# Fitting a Minibinder to the Strands of a Cysteine Protease

A tryptophan on one strand of our target, a cysteine protease, offers its broad ring to a loop and a helix of a 73-residue minibinder. Nearby, the binder's two strands pair with the target's own.

Target: MVLMLRPRSGPGQWVSSETYRLTPAVPVEEFTDGFGNLCQRLVAPVGRFDVSTSADVLVSPSAPPPASAPFVEVPDLPDEALGYLLPSRYCESDRMGDLAQTIVAGAEPGMGQVSAITEWVRERVRYVPGSSGYPVSALEAVDRGEGVCRDLAQVSIALCRALCIPARLVVGYLHELTPMDVHAWLEAYVGGRWHAFDPSTRSSAPRVTIANGRDATDVALYNQFGPPLLPCAMGVGVEKLDDSP

Starting binder: SRLREILPDVEFLRVTFRRLGRDPDPDDDDDAAEFPGQKDLAGLYEFLAAQSEETGLSDEEFDAAFDELYRAR

Co-folded model of the target and the binder:
């Protein structure tokens, strides 16, 4: 079992305190994956197994994207962004070039293209929370015309990559999300840095990042290997705190 | 808070996650897992400095305010 339940401190957020409880208690090993995600590795006991976590996090403001961040040519991209140009299991960017060019016709290179993509995805793929329990590919999501936040994000990512714009899947929390659940959105590299875009909501509420990667393959909050565990309830909470550290 | 006087748009959030089918049985053995802490003063400085563009403070003014709030204690 591999879990991704701990937020990581970085330029956009700072973690002040945490709890991490396992019932029953089992040994846990932590490692950092190739995307920089904190991963908790364990062997789940047979029968009942409960996980409970809490973290208090300072976060940067949720700023609107700048209107004019330019397209960044591939030779000018940082090395870390290059892997986010490639097609991936759920982001078939290599098959979506003609669609992407149609969507962004007349848009300004860079920010204008990403904005056109996210608006098109919002209109084309109806956001239906709870409509799927398993990942579907970007092409499947477009064909179905509906999906969860992850599906809309992955369509947007695939279309960005088809235009040589690095894009990555981000999983975490959004304050005031209704219904409250784990949330997914994307970041795209324009204007020399990563910017957040969310095709499933226009909310400017604060966010906490847990994990990022190429697509849903890399950012599942838990991965179980071996026999399935019994069904369980998942609960998520996000609250503002008045006291700062 | 004093932090908001310097950086009015920074937010402090508690995030919680629970995966379970029922409340913990009081007879079950449980444990808080221990991981390397992420709470450090240098990391806090770097986070706040990354936001400092919005303050209108010079680098020197920002450093003085940070020292007053966190290092002088």
């Amino acid at each position: 079992m591999v879990l991704m339940l701990r937020p990581r401190s970085g330029p956009g957020q700072w973690v002040s305190s945490e709890t991490y409880r396992l019932t029953p208690a089992v040994p846990v090993e932590e490692f950092t994956d190739g995307f920089g995600n904190l991963c908790q590795r364990l062997v789940a006991p047979v029968g009942r197994f409960d996980v409970s976590t809490s973290a208090d996090v300072l976060v940067s403001p949720s700023a609107p994207p700048p209107a004019s961040a330019p397209f960044v040519e591939v030779p000018d991209l940082p090395d870390e962004a290059l892997g986010y140009l490639l097609p991936s299991r759920y982001c078939e960017s290599d098959r979506m070039g003609d669609l992407a060019q149609t969507i962004v016709a007349g848009a300004e290179p860079g920010m204008g293209q990403v904005s056109a993509i996210t608006e098109w995805v919002r209109e084309r793929v109806r956001y239906v929370p709870g409509s799927s329990g398993y990942p579907v590919s970007a092409l499947e999501a477009v064909d179905r015309g509906e999906g969860v936040c992850r599906d809309l994000a992955q369509v947007s990512i695939a279309l960005c990559r088809a235009l040589c714009i690095p894009a990555r899947l981000v999983v975490g929390y959004l304050h005031e999300l209704t219904p409250m659940d784990v949330h997914a959105w994307l970041e795209a590299y324009v204007g020399g840095r990563w910017h957040a875009f969310d095709p499933s909501t226009r909310s400017s509420a604060p966010r906490v990042t847990i994990a990022n990667g190429r697509d849903a393959t890399d950012v599942a909050l838990y991965n179980q290997f071996g026999p399935p565990l019994l069904p369980c309830a998942m609960g998520v909470g996000v609250e503002k705190l008045d006291d700062s550290p | 808070s004093r932090l908001r006087e310097i950086l009015p748009d920074v937010e402090f959030l508690r995030v919680t996650f629970r995966r379970l089918g029922r409340d913990p049985d009081p007879d079950d053995d449980d444990d808080a897992a221990e991981f390397p802490g992420q709470k450090d003063l240098a990391g806090l400085y770097e986070f706040l400095a990354a936001q400092s563009e919005e303050t209108g403070l010079s680098d020197e003014e920002f450093d003085a305010a940070f020292d007053e709030l966190y290092r002088a204690r």

Every structure and every effect on binding here is computed, not measured. Each mutant is compared with the parent sequence, the best design so far. Substituted residues belong to the binder, and the partners they touch belong to the target.

## 1. E11P/F35Y

Problem: Loop residue E11 forms a salt bridge with target K240, while F35, on the second strand, touches R6, Y20 and V28. What do proline and tyrosine change?

Solution: The mutant ranks higher and becomes the parent sequence. P11 loses the salt bridge but nestles against target V59 and P61. Y35 hydrogen-bonds to the backbones of Y20 and V26. A stiffer loop, a better anchored strand or both may help.

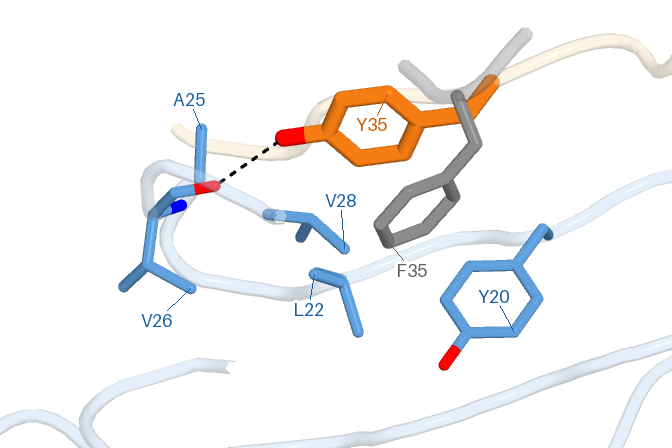
F35Y near target Y20, L22 and V26, with the old binder overlaid on the new pose: old side chain gray, new orange, target residues blue. Dashes in these pictures mark polar contacts in a single prediction; the text counts only contacts that most of the models share.

## 2. R19I/P24F

Problem: On the first strand, R19 hydrogen-bonds to target Y222 and the F49 backbone. Loop residue P24 grazes R48 and D50. Do hydrophobic replacements suit them?

Solution: The pair is computed to be highly unfavorable. F24 meets target D50, but I19 keeps only its backbone pairing with V51. Arginine's reach and polar tip are probably missed.

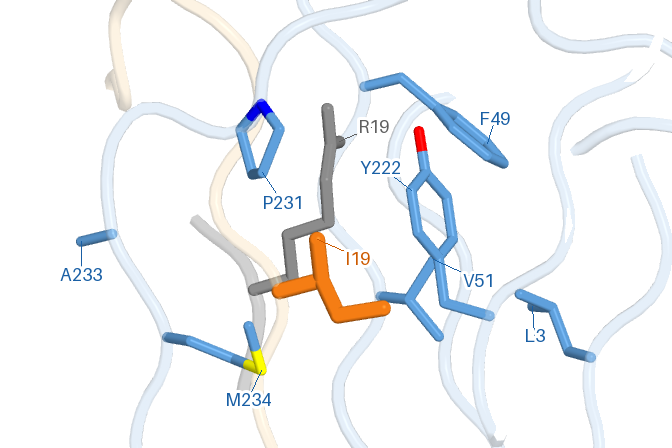
R19I beside target F49, V51 and Y222.

## 3. F12Y/L20F/A33I

Problem: In the binder's strands, F12 lies against target L58 and L241, L20 touches D50, and A33 pairs with L22. Is there room for larger side chains?

Solution: This mutant ranks lower. Y12 adds a hydrogen bond to target S16, F20 keeps leucine's partners, and I33 shifts its backbone pairing to Y20. That shift might be costly, but no substitution is isolated.

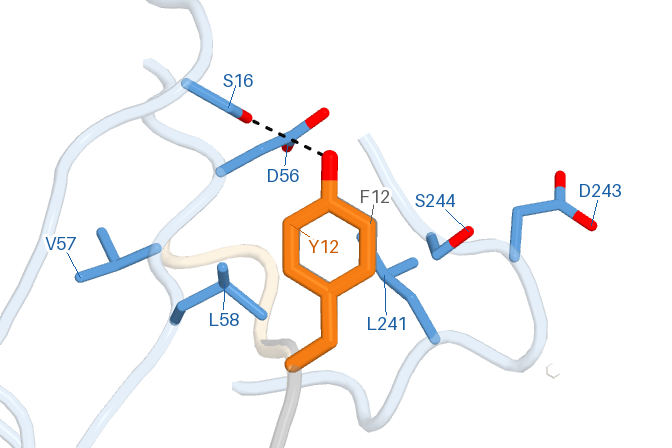
F12Y among target S16, L58 and L241.

## 4. R14Y/E46K/E53D

Problem: Strand residue R14 forms a salt bridge with target D56. On the second helix, E46 touches target G10 and P11, while E53 has no stable partner. What follows when the charges change?

Solution: A large drop in affinity is expected. The binder cannot be placed reliably, so its new contacts are unknown. Removing the charge that pairs with target D56 is one plausible cause.

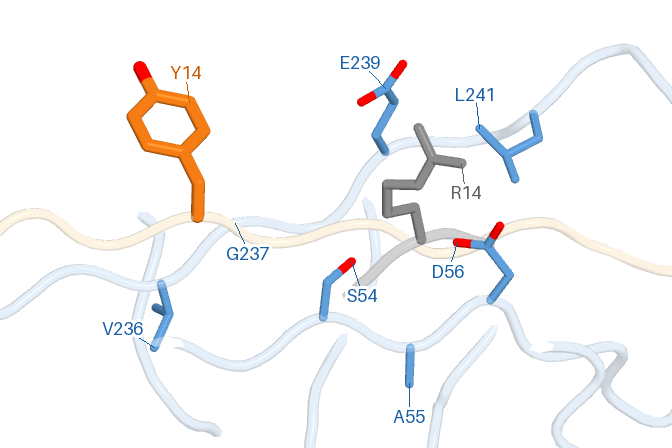
R14Y laid onto the earlier pose, near target D56, E239 and L241.

## 5. P11M/L13M/F17M

Problem: Binder P11 and L13 both touch target V59 and P206, and F17, farther along the first strand, meets L5 and M234. Can flexible methionines fill these roles?

Solution: The modelled interaction gets weaker. M13 keeps leucine's partners and M17 adds target Y173 and V236, while M11 trades its V59 packing for K240. The contacts offer no clear explanation, though losing proline's rigidity may matter.

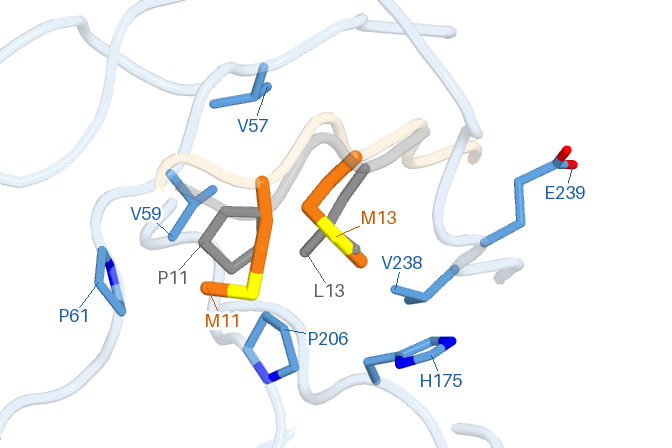
L13M and P11M near target V59, P61 and P206.

## 6. Y35V/E46S

Problem: Y35 rests against target Y20, L22 and V28, and E46 against target G10 and P11. How do smaller residues fare?

Solution: They rank far worse. V35 touches target R6 and Y20 but loses the hydrogen bonds to the Y20 and V26 backbones, and S46 finds no lasting partner. Valine may be too small to hold the second strand in place.

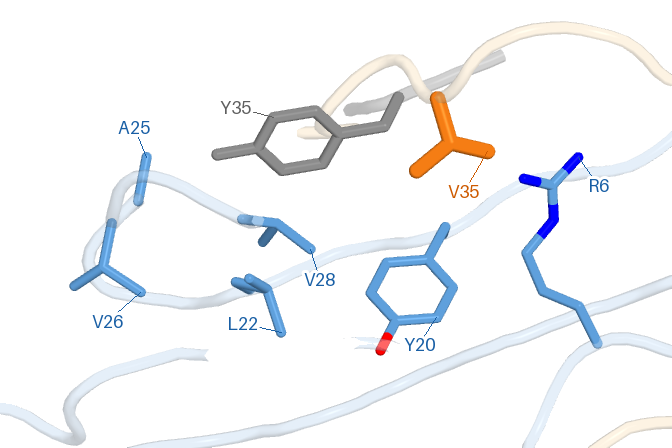
Y35V near target R6, Y20 and V28.

## 7. F12Y/F17Y

Problem: These first-strand phenylalanines meet nonpolar target residues, F12 at L58 and L241, and F17 at L5 and M234. What does a hydroxyl on each do?

Solution: Together they are expected to reduce affinity sharply. Y12 again bonds to target S16, while Y17 adds V182 without a side-chain hydrogen bond to the target. Burying an unpaired hydroxyl could explain the penalty.

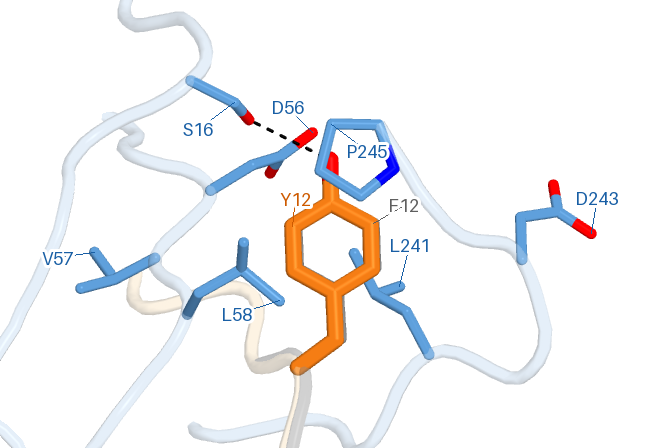
F12Y with target S16, L58 and P245.

## 8. K39R/L44V

Problem: Loop residue K39 and helix residue L44 both lean on the target's tryptophan, W14. Can chemically similar residues stand in?

Solution: The mutant ranks much lower. R39 only brushes target S16 and P245, and V44 moves to S16 and L58. Both leave W14, suggesting that covering its ring matters.

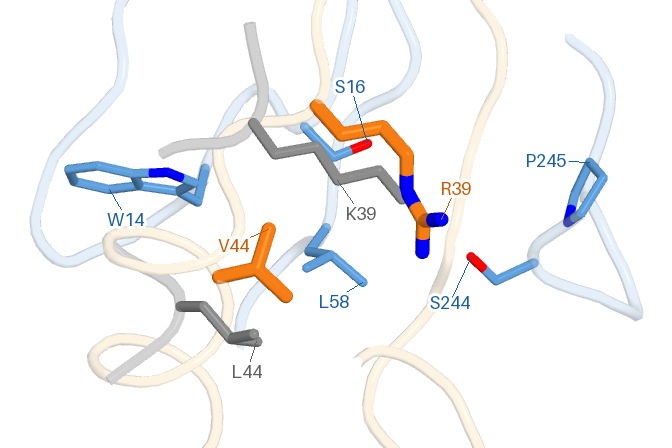
L44V and K39R near target W14, S16 and L58, with the old binder overlaid on the new pose.

## 9. F12Y/T16S/A33I

Problem: First-strand T16 touches target S54 and bonds to the G237 backbone. F12 lies against L58, and A33 pairs with L22. How does serine combine with tyrosine and isoleucine?

Solution: The combination is computed to be unfavorable. Binder S16 preserves threonine's contacts, Y12 bonds to the target's S16, and I33 again shifts to Y20. Binder D28 also loses its salt bridge with target R48, so the cost may be indirect.

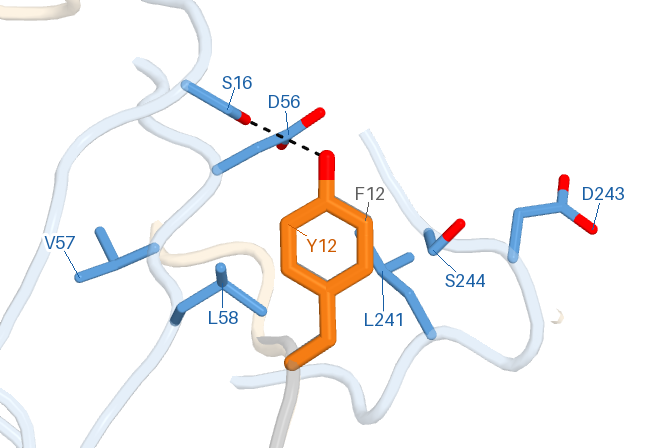
F12Y beside target S16, D56 and L241.

## 10. L13F/A33E/Y35V

Problem: L13 sits among target V59, P206 and V208, while A33 and Y35 pair with L22 and Y20. What happens when both strands change?

Solution: The modelled interaction becomes much weaker. F13 exchanges target V59 and V208 for V238. E33 scarcely reaches Y20, and both it and V35 lose their backbone pairing. A loosened second strand probably contributes.

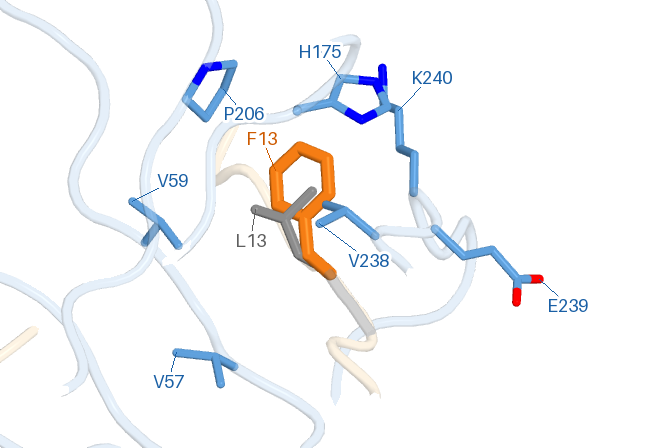
L13F among target V59, P206 and V238.

## 11. D28R/L44Y

Problem: Loop residue D28 forms a salt bridge with target R48, and L44 contacts W14. What comes of a reversed charge and an added ring?

Solution: This pair ranks far worse. Y44 still touches target W14 and R28 stays beside R48, but the salt bridge is gone. Repulsion between the arginines is a likely factor.

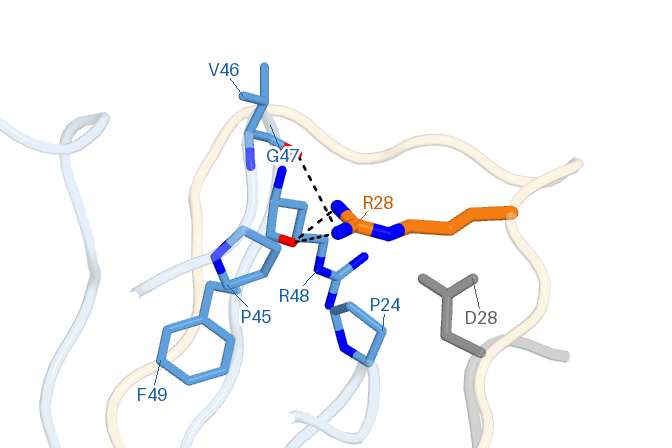
D28R near target R48 and F49, with the old binder overlaid on the new pose.

## 12. T16E/F17Q/R18Y

Problem: Along the first strand, T16 touches target S54, F17 meets L5 and M234, and R18 simply pairs with the G235 backbone. Does a different pattern of polar and aromatic residues fit?

Solution: It is expected to enhance affinity, and this mutant becomes the parent sequence. Q17 hydrogen-bonds to target Y173 and Y222, Y18 spreads over S52, A233 and M234, and E16 stays at S54. Glutamine's amide may suit the tyrosine hydroxyls while the new ring adds packing, though their contributions cannot be separated.

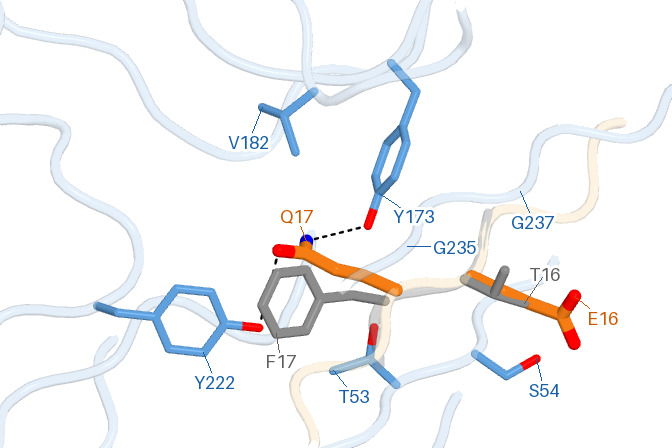
F17Q and T16E near target S54, Y173 and Y222.

## 13. P11I/L20N/D31L

Problem: Binder P11 pairs with the backbone of target V59, L20 with C232 and A233, and loop residue D31 with A25. Do their side chains matter too?

Solution: The mutant ranks far lower, with no dependable placement on the target. Without contacts to inspect, the cause remains open.

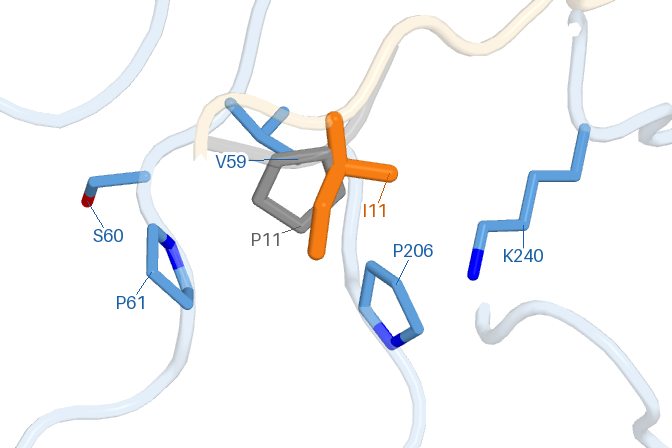
P11I near target V59, P61 and P206.

## 14. A33I/P36R/E54R

Problem: On the second strand, A33 pairs with target L22, and P36 skims E18 and T19. Helix residue E54 forms a salt bridge with R193. How do isoleucine and two arginines fare?

Solution: The modelled interaction gets stronger, and all three are carried forward. I33 keeps its pairing with target L22 this time, R36 lies against T19, and R54 trades the salt bridge for contact with P61. Removing proline may let the strand settle. A33I also appears in lower-ranking mutants, so its effect may depend on context.

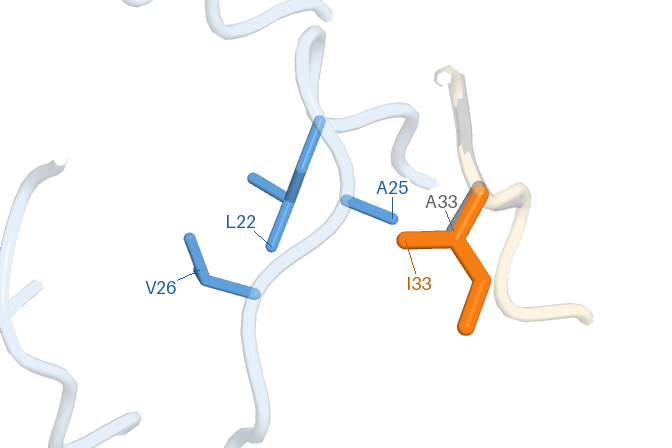
A33I beside target L22, A25 and V26.

## 15. L20V/D40E/Q51R

Problem: L20 pairs with target C232 and A233, the backbone of loop residue D40 bonds to W14, and helix residue Q51 bonds to S60. What does changing their lengths do?

Solution: The result is computed to be strongly unfavorable. V20 loses its pairing with target C232, while E40 and R51 give up their hydrogen bonds for glancing contacts. These separate losses probably add up.

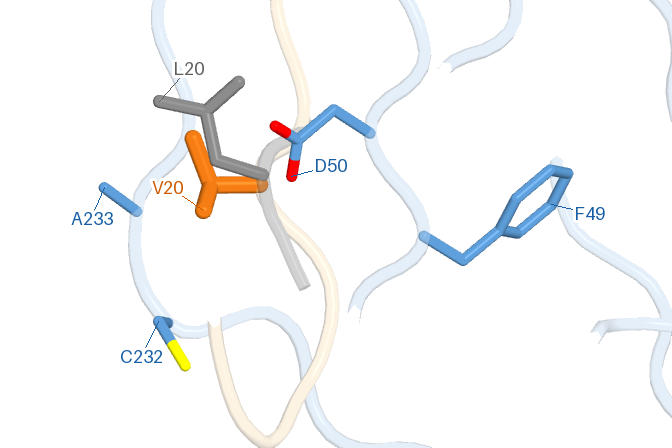
L20V near target D50, C232 and A233.

## What this target wants

The best design is mutant 14, which ranks far higher than the start and carries E11P/T16E/F17Q/R18Y/A33I/F35Y/P36R/E54R.

Final binder: SRLREILPDVPFLRVEQYRLGRDPDPDDDDDAIEYRGQKDLAGLYEFLAAQSERTGLSDEEFDAAFDELYRAR

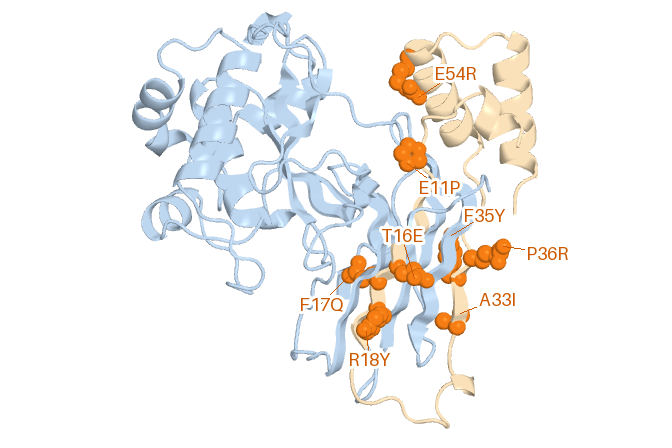
The final complex, with the target pale blue, the binder pale orange and side chains that differ from the start as orange spheres.

The predictions favor extensive backbone pairing, along binder positions 11–21 and 31–37. Because substitutions always come in groups, the side-chain preferences are inferences.

In the first stretch, they favor rigid P11, nonpolar F12, L13 and L20, and a positive R14 opposite target D56. Binder Q17 offers an amide to target Y173, while Y18 and R19 supply an aromatic face and a long reach. In the second stretch, they favor an aromatic residue at 35 against target Y20, and possibly no proline at 36. Elsewhere, they favor acidic D28 beside target R48, and binder K39, D40 and L44 around target W14.

The changes to avoid are those that shrink binder positions 19 or 35, put a positive charge against target R48, pull side chains off target W14 or disturb the strand pairing. An extra hydrogen bond is no guarantee either: every mutant with F12Y gains one to target S16, and every one ranks lower.